# Editing a minibinder against a Limimaricola DUF1499 protein

The target is a DUF1499 domain-containing protein from Limimaricola. Its binding site combines a greasy N-terminal helix with nearby loops and strands, edged by positive charges.

Target sequence: MVAALAATAAPLVWVRVAPADVTAWHVDPMHVPRPPRPPREGGWLVRTGEANAAPPVFETDPATLMTAFGEIMRAEPRTRMIYESPAEGRATWVTRTPLIGFPDYTSVKAVPEAGGAALMIWARNRFGVSDMGVNRKRVERWIAELERRLPRR

Starting binder, 83 residues: PREIPEAFRRALQAAFERLIPEVEMNDELLNDLFFFLYLSYEALLRELGEPVDEERVYEQSLAWAREIYREFGEEVARYRAAQ

Co-folded model of the target and the binder:
């Protein structure tokens, strides 16, 4: 009983109060060593090269792409920006799960491409091992919303 | 280790009860349950001095998460039928 109560309390408190270390969570998607391997590894990596999916390219400049993505994230439930590096076209948000409040992080980089800008995306859970496809579903939904707002190449 | 520790069940129930009016039964909720149970079971095994076998913790926590998810779904359905 006591051990089980202690085990229960620690995770609930820690996930809610654990500080977001910007150094650890504000990551350039291009520096992620390799993509996660679902279903046992959580996260979804969108970028050029070794990734779960190729990055979408929009016929707009990087700053406009980042602004549009930021508007989508501002509308996302339980989501707030934790840091941005505008000169590098990068930003990071945290989204918390509805019941427990587990933090999931989304780091993006808008990169100039011929005729537009590509969006590199690294979405992953802070805690745990698998995410039941939650990060993939979020990323795919956000890209679909960008497509409704911006011309896609 | 086949039964959900009662303390885990009570903690999840307490958190769930305040969400019943608005909760959406979906994979995000299932994942929420799974992570809580995974972390809690892992911590319990460490507290007891037992080996933390990742495969055992993963499979047991997932089975518990699916069990609780079904139970919560039934509870939501009863709540909505009573409104």
């Amino acid at each position: 009983m006591v051990a089980a109560l202690a085990a229960t309390a620690a995770p609930l408190v820690w996930v809610r109060v654990a500080p977001a270390d910007v150094t650890a969570w504000h990551v350039d998607p291009m520096h992620v060593p390799r993509p996660p391997r679902p279903p046992r590894e959580g996260g979804w990596l969108v970028r050029t090269g070794e990734a779960n999916a190729a990055p979408p390219v929009f016929e707009t400049d990087p700053a406009t792409l980042m602004t549009a993505f930021g508007e989508i994230m501002r509308a996302e439930p339980r989501t707030r920006m934790i840091y941005e590096s505008p000169a590098e076209g990068r930003a990071t948000w945290v989204t918390r799960t509805p019941l427990i409040g587990f933090p999931d992080y989304t780091s993006v980089k808008a990169v100039p491409e011929a005729g537009g800008a590509a969006l590199m995306i690294w979405a992953r859970n802070r805690f745990g091992v698998s995410d039941m496809g939650v990060n993939r579903k979020r990323v795919e939904r956000w890209i679909a919303e960008l497509e409704r707002r911006l011309p896609r190449r | 280790p086949r039964e959900i520790p009662e303390a885990f069940r009570r903690a999840l129930q307490a958190a769930f009860e305040r969400l019943i009016p608005e909760v959406e039964m979906n994979d995000e909720l299932l994942n929420d349950l799974f992570f809580f149970l995974y972390l809690s079971y892992e911590a319990l095994l460490r507290e007891l001095g037992e080996p933390v076998d990742e495969e055992r913790v993963y499979e047991q926590s997932l089975a518990w998460a699916r069990e609780i998810y079904r139970e919560f779904g039934e509870e939501v359905a009863r709540y909505r039928a009573a409104q």

The binder's second helix runs across the site, passing target Leu99, Phe102 and Met132, with the first and third helices alongside. All structures and binding outcomes here are computed, not measured. Each design edits the best one so far, called the working design, and its edits carry forward only if it improves on it.

1. Would Pro5→Trp/Leu44→Ile help or hurt binding? Pro5, in a binder loop, grazes target Ala4, while Leu44 in helix 2 rests on target Ala3 and Ala4. Result: Hurt, and badly, in the prediction. No reliable bound arrangement emerges, so contacts cannot show which edit is responsible.

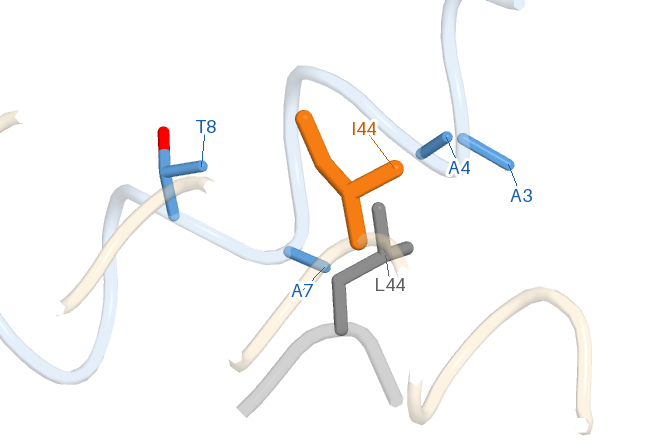
Leu44→Ile beside target Ala3, Ala4, Ala7 and Thr8, with the old side chain gray, the new one orange and target residues blue. Here and below, any dashes link polar atoms that lie close in one sampled model; some don't hold up in repeat predictions, and the text doesn't count them.

2. Would Asp27→Phe/Leu39→Tyr outcompete the working design? In helix 2, Asp27 forms a salt bridge with target Lys137, and Leu39 touches target Pro11 and Phe102. Result: No, it is predicted to lose. Phe27 lies against target Val134 and Lys137, while Tyr39 leaves target Pro11 and hydrogen-bonds to the backbone of target Gly128. These gains may not repay the lost charge pair.

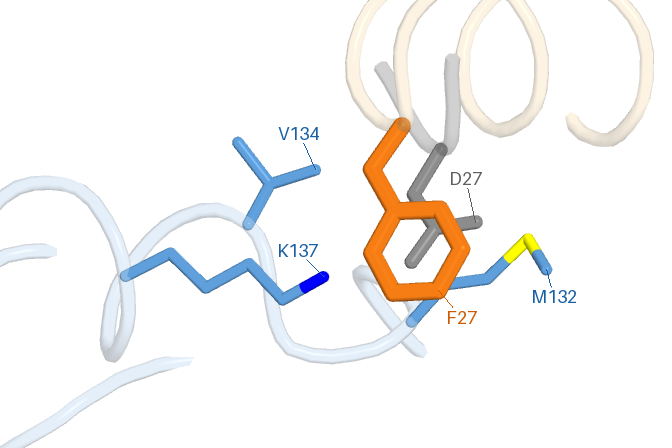
Asp27→Phe with target Met132, Val134 and Lys137.

3. How does Leu29→Met/Glu47→Asp affect affinity? Both sit in helix 2, where Leu29 leans on target Leu99 and Glu47 brushes target Ala3. Result: Predicted affinity shows no discernible change. Met29 keeps the same partner and Asp47 only skims the target's helix, so each probably preserves enough of the original chemistry.

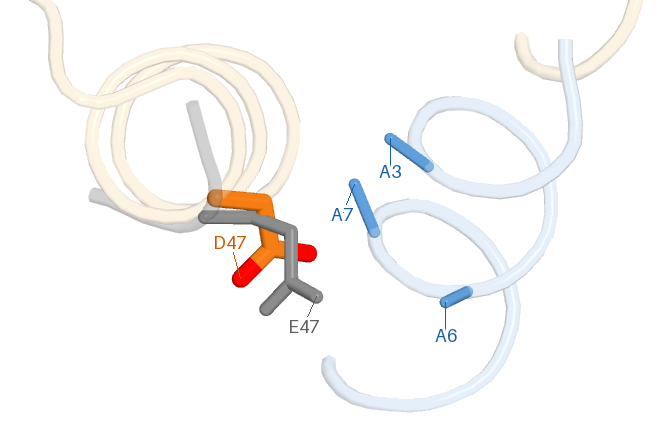
Glu47→Asp near target Ala3, Ala6 and Ala7.

4. Would swapping in Asn31→Phe/Leu33→Arg be an upgrade? In helix 2, Asn31 nestles against target Asp131, Met132 and Val134, and Leu33 just reaches target Leu99. Result: No, a large predicted downgrade. The binder finds no convincing placement. A bulky ring in a polar spot or a charge beside a greasy one could be responsible.

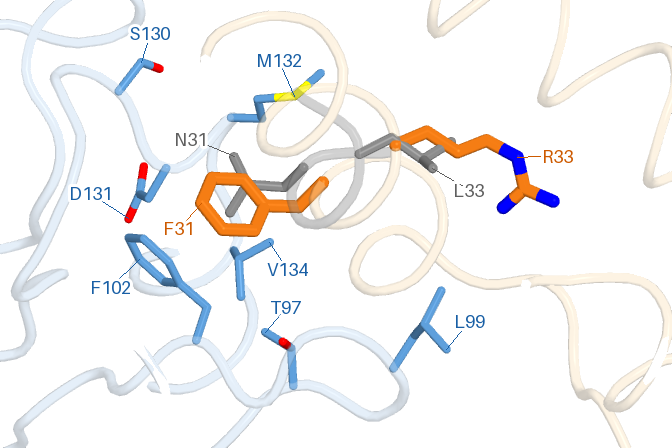
Asn31→Phe/Leu33→Arg with target Leu99, Asp131, Met132 and Val134.

5. Would Ala7→Met/Asp32→Ile help or hurt? Ala7 in helix 1 touches target Ala4 and Leu5. Asp32 in helix 2 hydrogen-bonds to target Thr97 and the backbone of target Leu99 and Ile100. Result: It is predicted to hurt severely. No dependable complex forms. Isoleucine cannot make those hydrogen bonds, a likely cause, though Met7 may contribute.

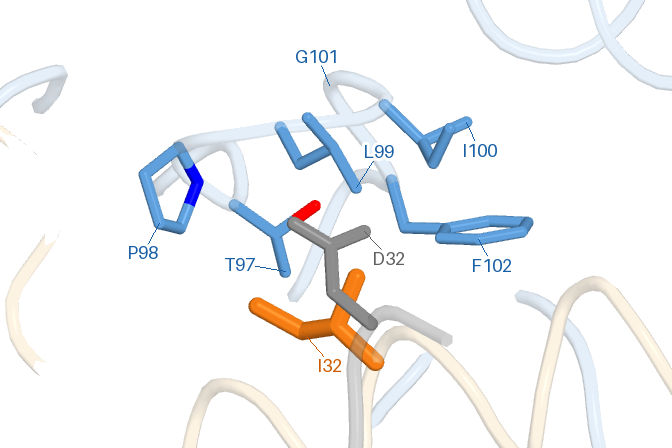
Asp32→Ile laid onto the working design's pose, beside target Thr97 through Phe102.

6. Would Leu19→Ile outcompete the working design? Leu19, in helix 1, sits against target Leu99. Result: Yes, it is expected to win. Ile19 meets the same residue, so the contacts do not explain the gain, though branching nearer the backbone may fit better. This becomes the working design.

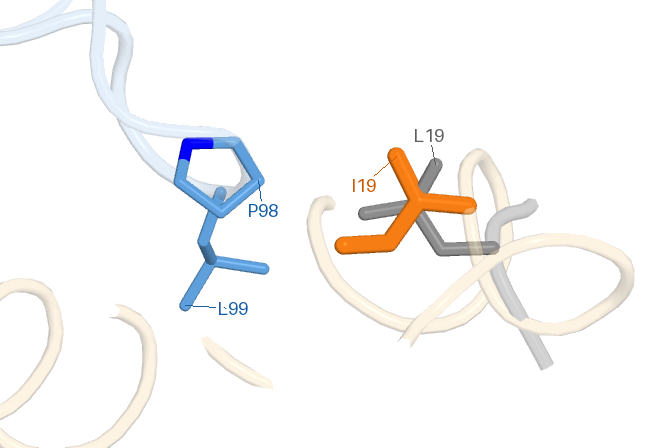
Leu19→Ile next to target Pro98 and Leu99.

7. What does Leu30→Val/Leu62→Tyr do to affinity? Leu30 in helix 2 presses on target Met132, which Leu62 in helix 3 now only grazes. Result: Predicted affinity decreases. Both new side chains touch that methionine, but binder Phe35 loses target Phe127. Repacking one spot may disturb its neighbor.

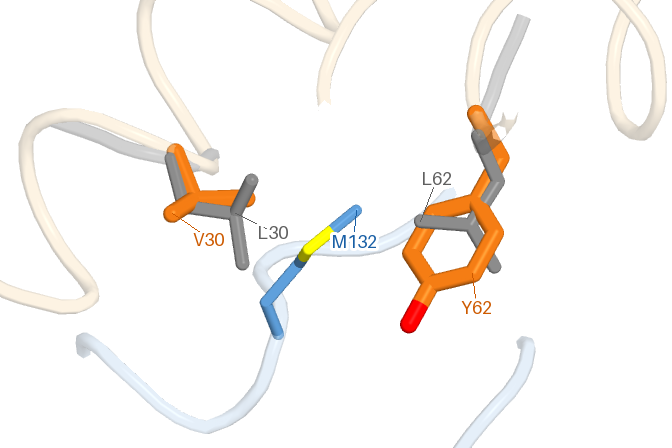
Leu30→Val/Leu62→Tyr around target Met132.

8. Would Glu28→Asp/Leu29→Val be an upgrade? Glu28 in helix 2 forms salt bridges with target Arg78 and Arg138, and Leu29 touches target Leu99. Result: No, a predicted downgrade. Asp28 keeps the bridge to target Arg138 but loses the other, and Val29 merely brushes target Pro98. The shorter side chains seem to lack the necessary reach.

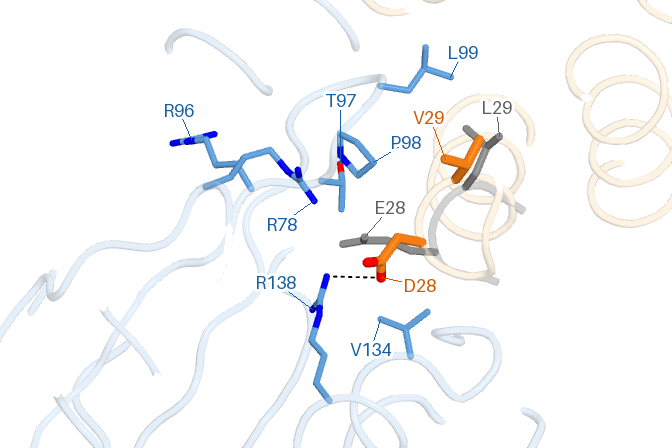
Glu28→Asp/Leu29→Val with target Arg78, Pro98, Leu99 and Arg138.

9. Would Asn31→Thr/Phe36→Val help or hurt? Asn31 meets target Asp131, Met132 and Val134, while Phe36, also in helix 2, spans target Thr8, Leu12, Ile100 and Phe102. Result: It hurts modelled binding greatly. Thr31 gains a hydrogen bond to target Asp131's backbone but leaves target Met132, and Val36 misses target Thr8. Thinner hydrophobic packing plausibly outweighs the new bond.

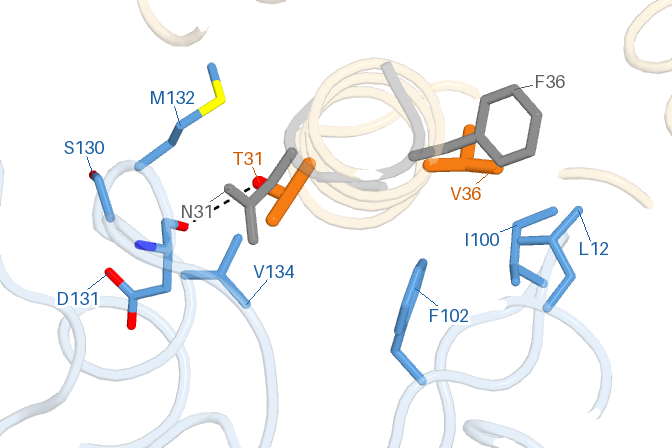
Asn31→Thr/Phe36→Val with target Leu12, Ile100, Phe102 and Asp131.

10. Would Ala15→Met/Tyr38→Asn beat the working design? Ala15 in helix 1 touches target Leu99, and Tyr38 in helix 2 covers target Val129. Result: No, it is expected to lose. Met15 extends to target Leu12 and Ile100, but Asn38 has no lasting partner on the target. Losing the ring may cost more than methionine adds.

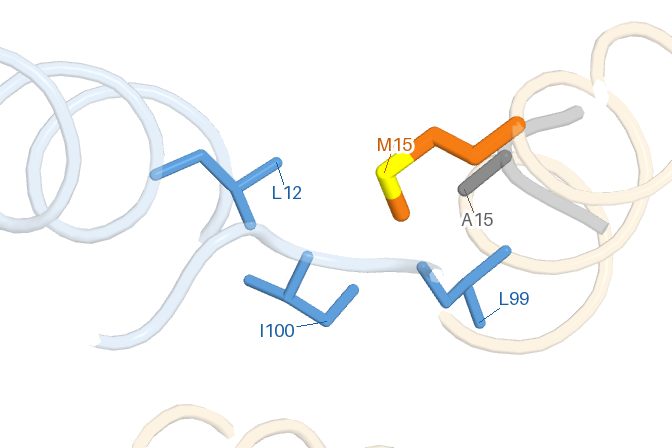
Ala15→Met among target Leu12, Leu99 and Ile100.

11. How does Ile19→Val/Glu55→Met affect affinity? Ile19 rests on target Leu99, and Glu55 in helix 3 forms a salt bridge with target Arg40. Result: Computed affinity is about the same. Val19 lightly touches target Pro98 and Leu99, and Met55 lies along the arginine. The salt bridge may add little, and valine retains isoleucine's branching.

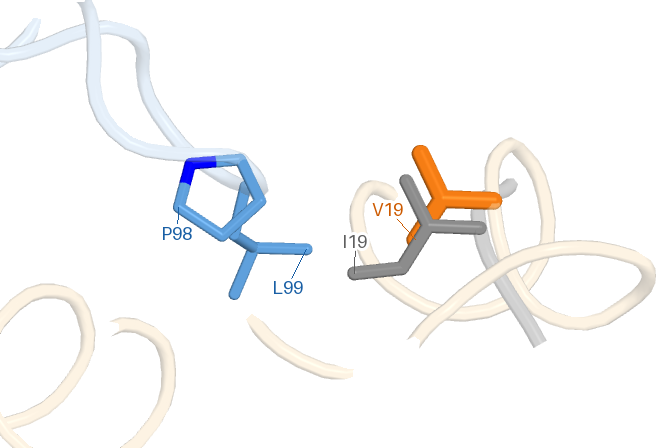
Ile19→Val beside target Pro98 and Leu99.

12. Would Asp32→Tyr alone be an upgrade? Asp32 hydrogen-bonds to the target at Thr97, Leu99 and Ile100. Result: No, a steep predicted downgrade. The binder has no trustworthy placement, and here a single edit is responsible. A small carboxylate probably suits this loop's backbone amides in a way that a large ring cannot.

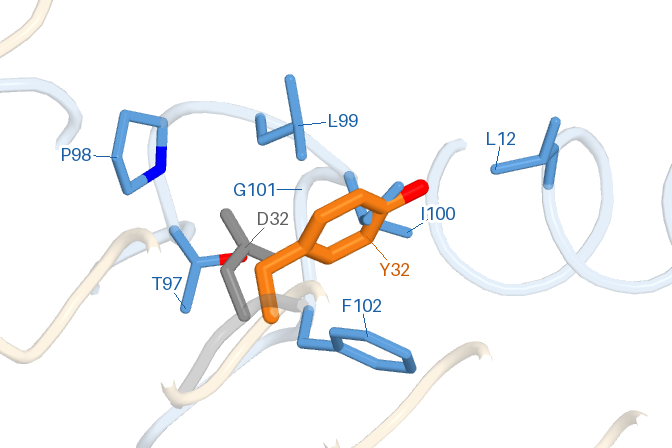
Asp32→Tyr laid onto the working design's pose, near target Leu12 and Thr97 through Phe102.

13. Would Leu33→Ile/Phe34→His help or hurt? In helix 2, Leu33 now sits against target Leu99, and Phe34 against target Val129 and Met132. Result: Help, according to the prediction. Ile33 only grazes its partner, and His34 keeps just target Met132. Reduced contact does not explain the gain, though a more polar ring might suit this edge. Both edits join the working design.

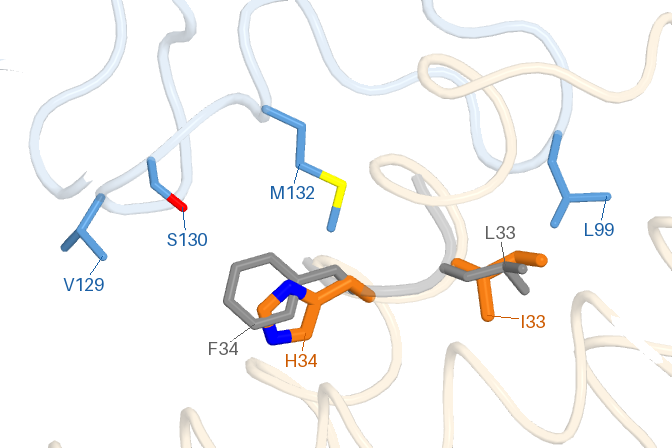
Leu33→Ile/Phe34→His with target Leu99, Val129, Ser130 and Met132.

14. Would Leu30→Ile/Phe72→Ser outcompete the working design? Leu30 touches target Met132, while Phe72 in helix 3 skims target Leu99. Result: No, it is predicted to lose heavily. Neither replacement holds a target contact, and binder Ala7, Phe8 and Phe36 lose contacts with the target's N-terminal helix. Removing Phe72 may loosen the binder's own core, but neither edit is tested alone.

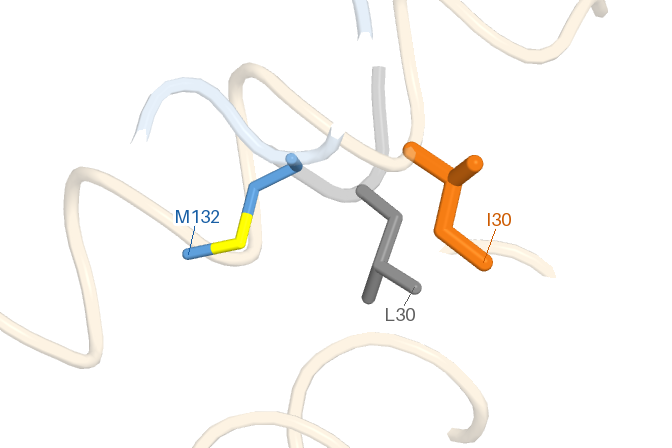
Leu30→Ile beside target Met132.

15. What does Leu30→Phe/Asn31→Arg do to affinity? Both original residues touch target Met132, and Asn31 also meets target Asp131. Result: Predicted affinity falls sharply. Phe30 keeps its partner. Arg31 gains a salt bridge with target Asp104 but comes close to target Arg138, so repulsion or crowding may overwhelm the benefit.

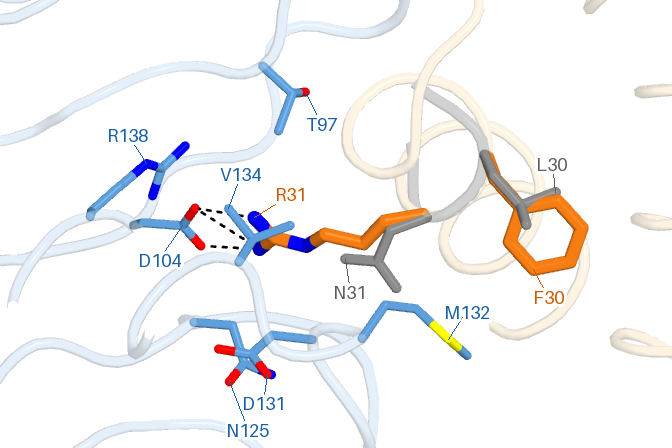
Leu30→Phe/Asn31→Arg with target Asp104, Asp131, Met132 and Arg138.

16. Would swapping in Phe16→Ile/Glu28→Phe be an upgrade? Phe16 in helix 1 brushes target Leu99, and Glu28 pairs with target Arg78 and Arg138. Result: No, a major downgrade in modelled binding. Ile16 settles against the leucine, while Phe28 lies on target Val134 and Arg138 with no salt bridges. Lost charge pairing is the likely cost, consistent with design 8.

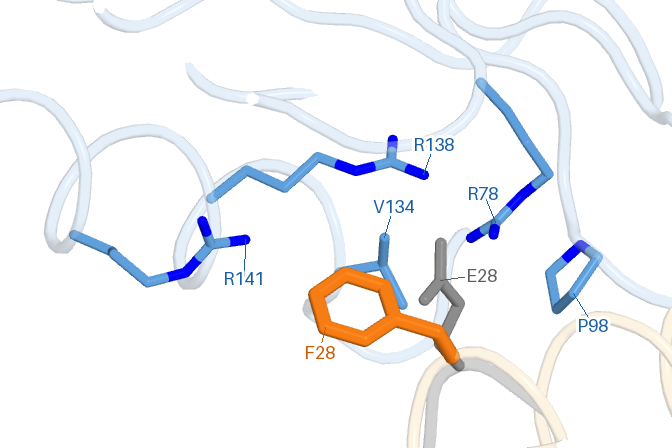
Glu28→Phe with target Arg78, Pro98, Val134 and Arg138.

17. Would Glu28→Ile/Asp32→Tyr help or hurt? Glu28 bridges target Arg78 and Arg138, while Asp32 hydrogen-bonds to target Thr97 and the adjoining loop. Result: It is predicted to hurt greatly. No credible bound arrangement appears. Tyr32 has that effect alone in design 12, so this says little about Ile28.

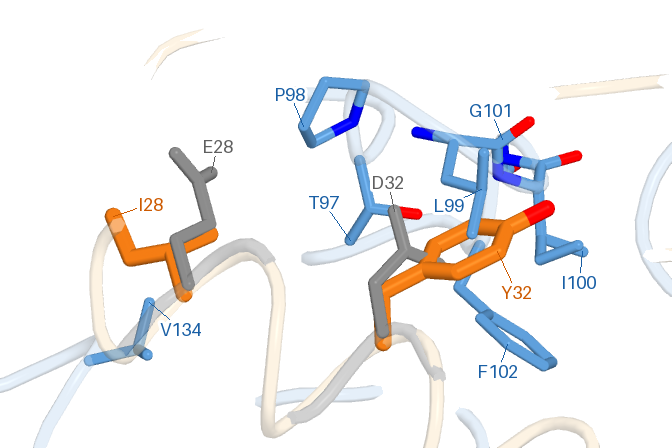
Glu28→Ile/Asp32→Tyr laid onto the working design's pose, with target Thr97 through Phe102 and Val134.

18. Would Phe8→Met/Phe35→Thr outcompete the working design? Phe8 in helix 1 touches target Ala4, Ala7 and Thr8. Phe35 in helix 2 meets target Phe102, Asn125, Phe127, Gly128 and Ser130. Result: Yes, it is predicted to win. Met8 just grazes target Thr8, and Thr35 keeps target Phe102 and Phe127. Binder Leu44 gains target Ala7, and binder Leu48 gains target Ala3, so smaller side chains may let helix 2 settle differently. Both edits enter the working design.

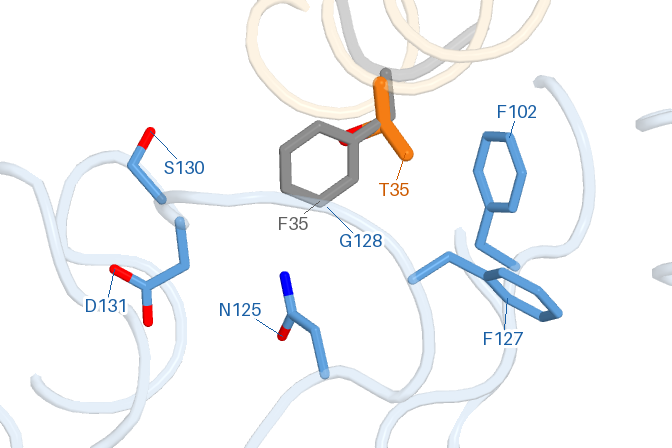
Phe35→Thr with target Phe102, Asn125, Phe127, Gly128 and Ser130.

19. How does Glu55→Leu affect affinity? Glu55 still forms its salt bridge with target Arg40. Result: There is no discernible effect on predicted affinity. Leu55 hardly reaches the arginine. As in design 11, the bridge seems dispensable, perhaps because water competes for these charges.

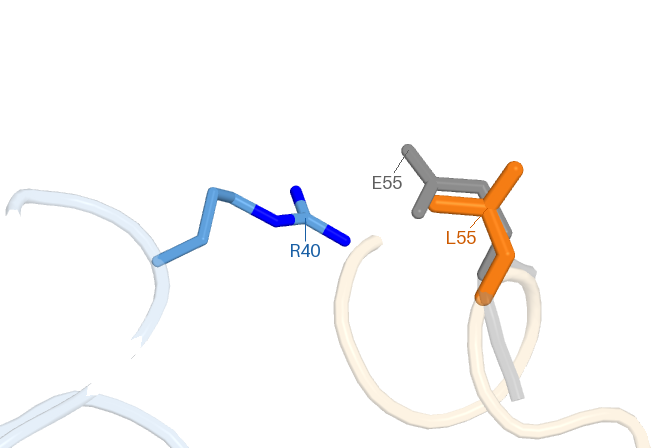
Glu55→Leu beside target Arg40.

The best overall is design 18, which carries Phe8→Met/Leu19→Ile/Leu33→Ile/Phe34→His/Phe35→Thr. It is predicted to bind far better than the start, with a confidently modelled interface.

Final sequence: PREIPEAMRRALQAAFERIIPEVEMNDELLNDIHTFLYLSYEALLRELGEPVDEERVYEQSLAWAREIYREFGEEVARYRAAQ

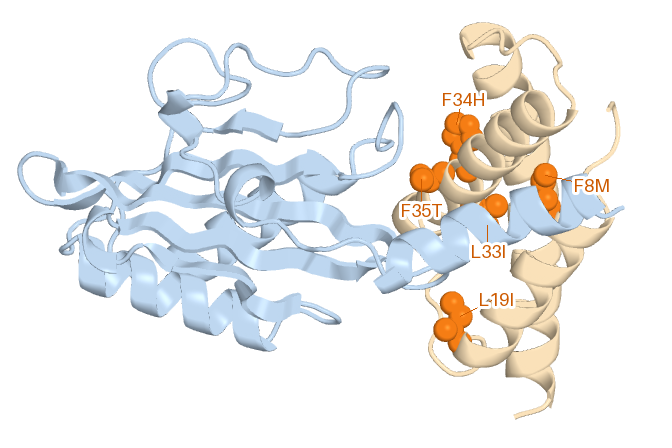
The final complex, with the target pale blue, the binder pale orange and side chains that differ from the start as orange spheres.

So what does this target want? The predictions favor a helix with well-placed acids. The clearest case is binder Asp32, which hydrogen-bonds to target Thr97 and the backbone of target Leu99 and Ile100. Binder Glu28 appears to need both its charge and its length to span target Arg78 and Arg138, although it is only ever edited alongside another position. The charge at binder Glu55 looks optional.

Around those acids, the predictions favor fitted hydrophobic packing: binder Ile19 on target Leu99, binder Leu30 on target Met132, binder Phe36 among target Leu12, Ile100 and Phe102, and binder Tyr38 on target Val129. They also favor the modest, polar Asn31, His34 and Thr35 on the binder, the last two arriving with Ile33 and Met8 respectively. Apart from Ile19, these preferences rest on paired edits.

The predictions argue against replacing binder Asp32, shortening or neutralizing binder Glu28, and adding bulk or positive charge at binder position 31. They also caution against choosing a side chain simply because it touches more of the target, since several designs gain contacts and still fare worse.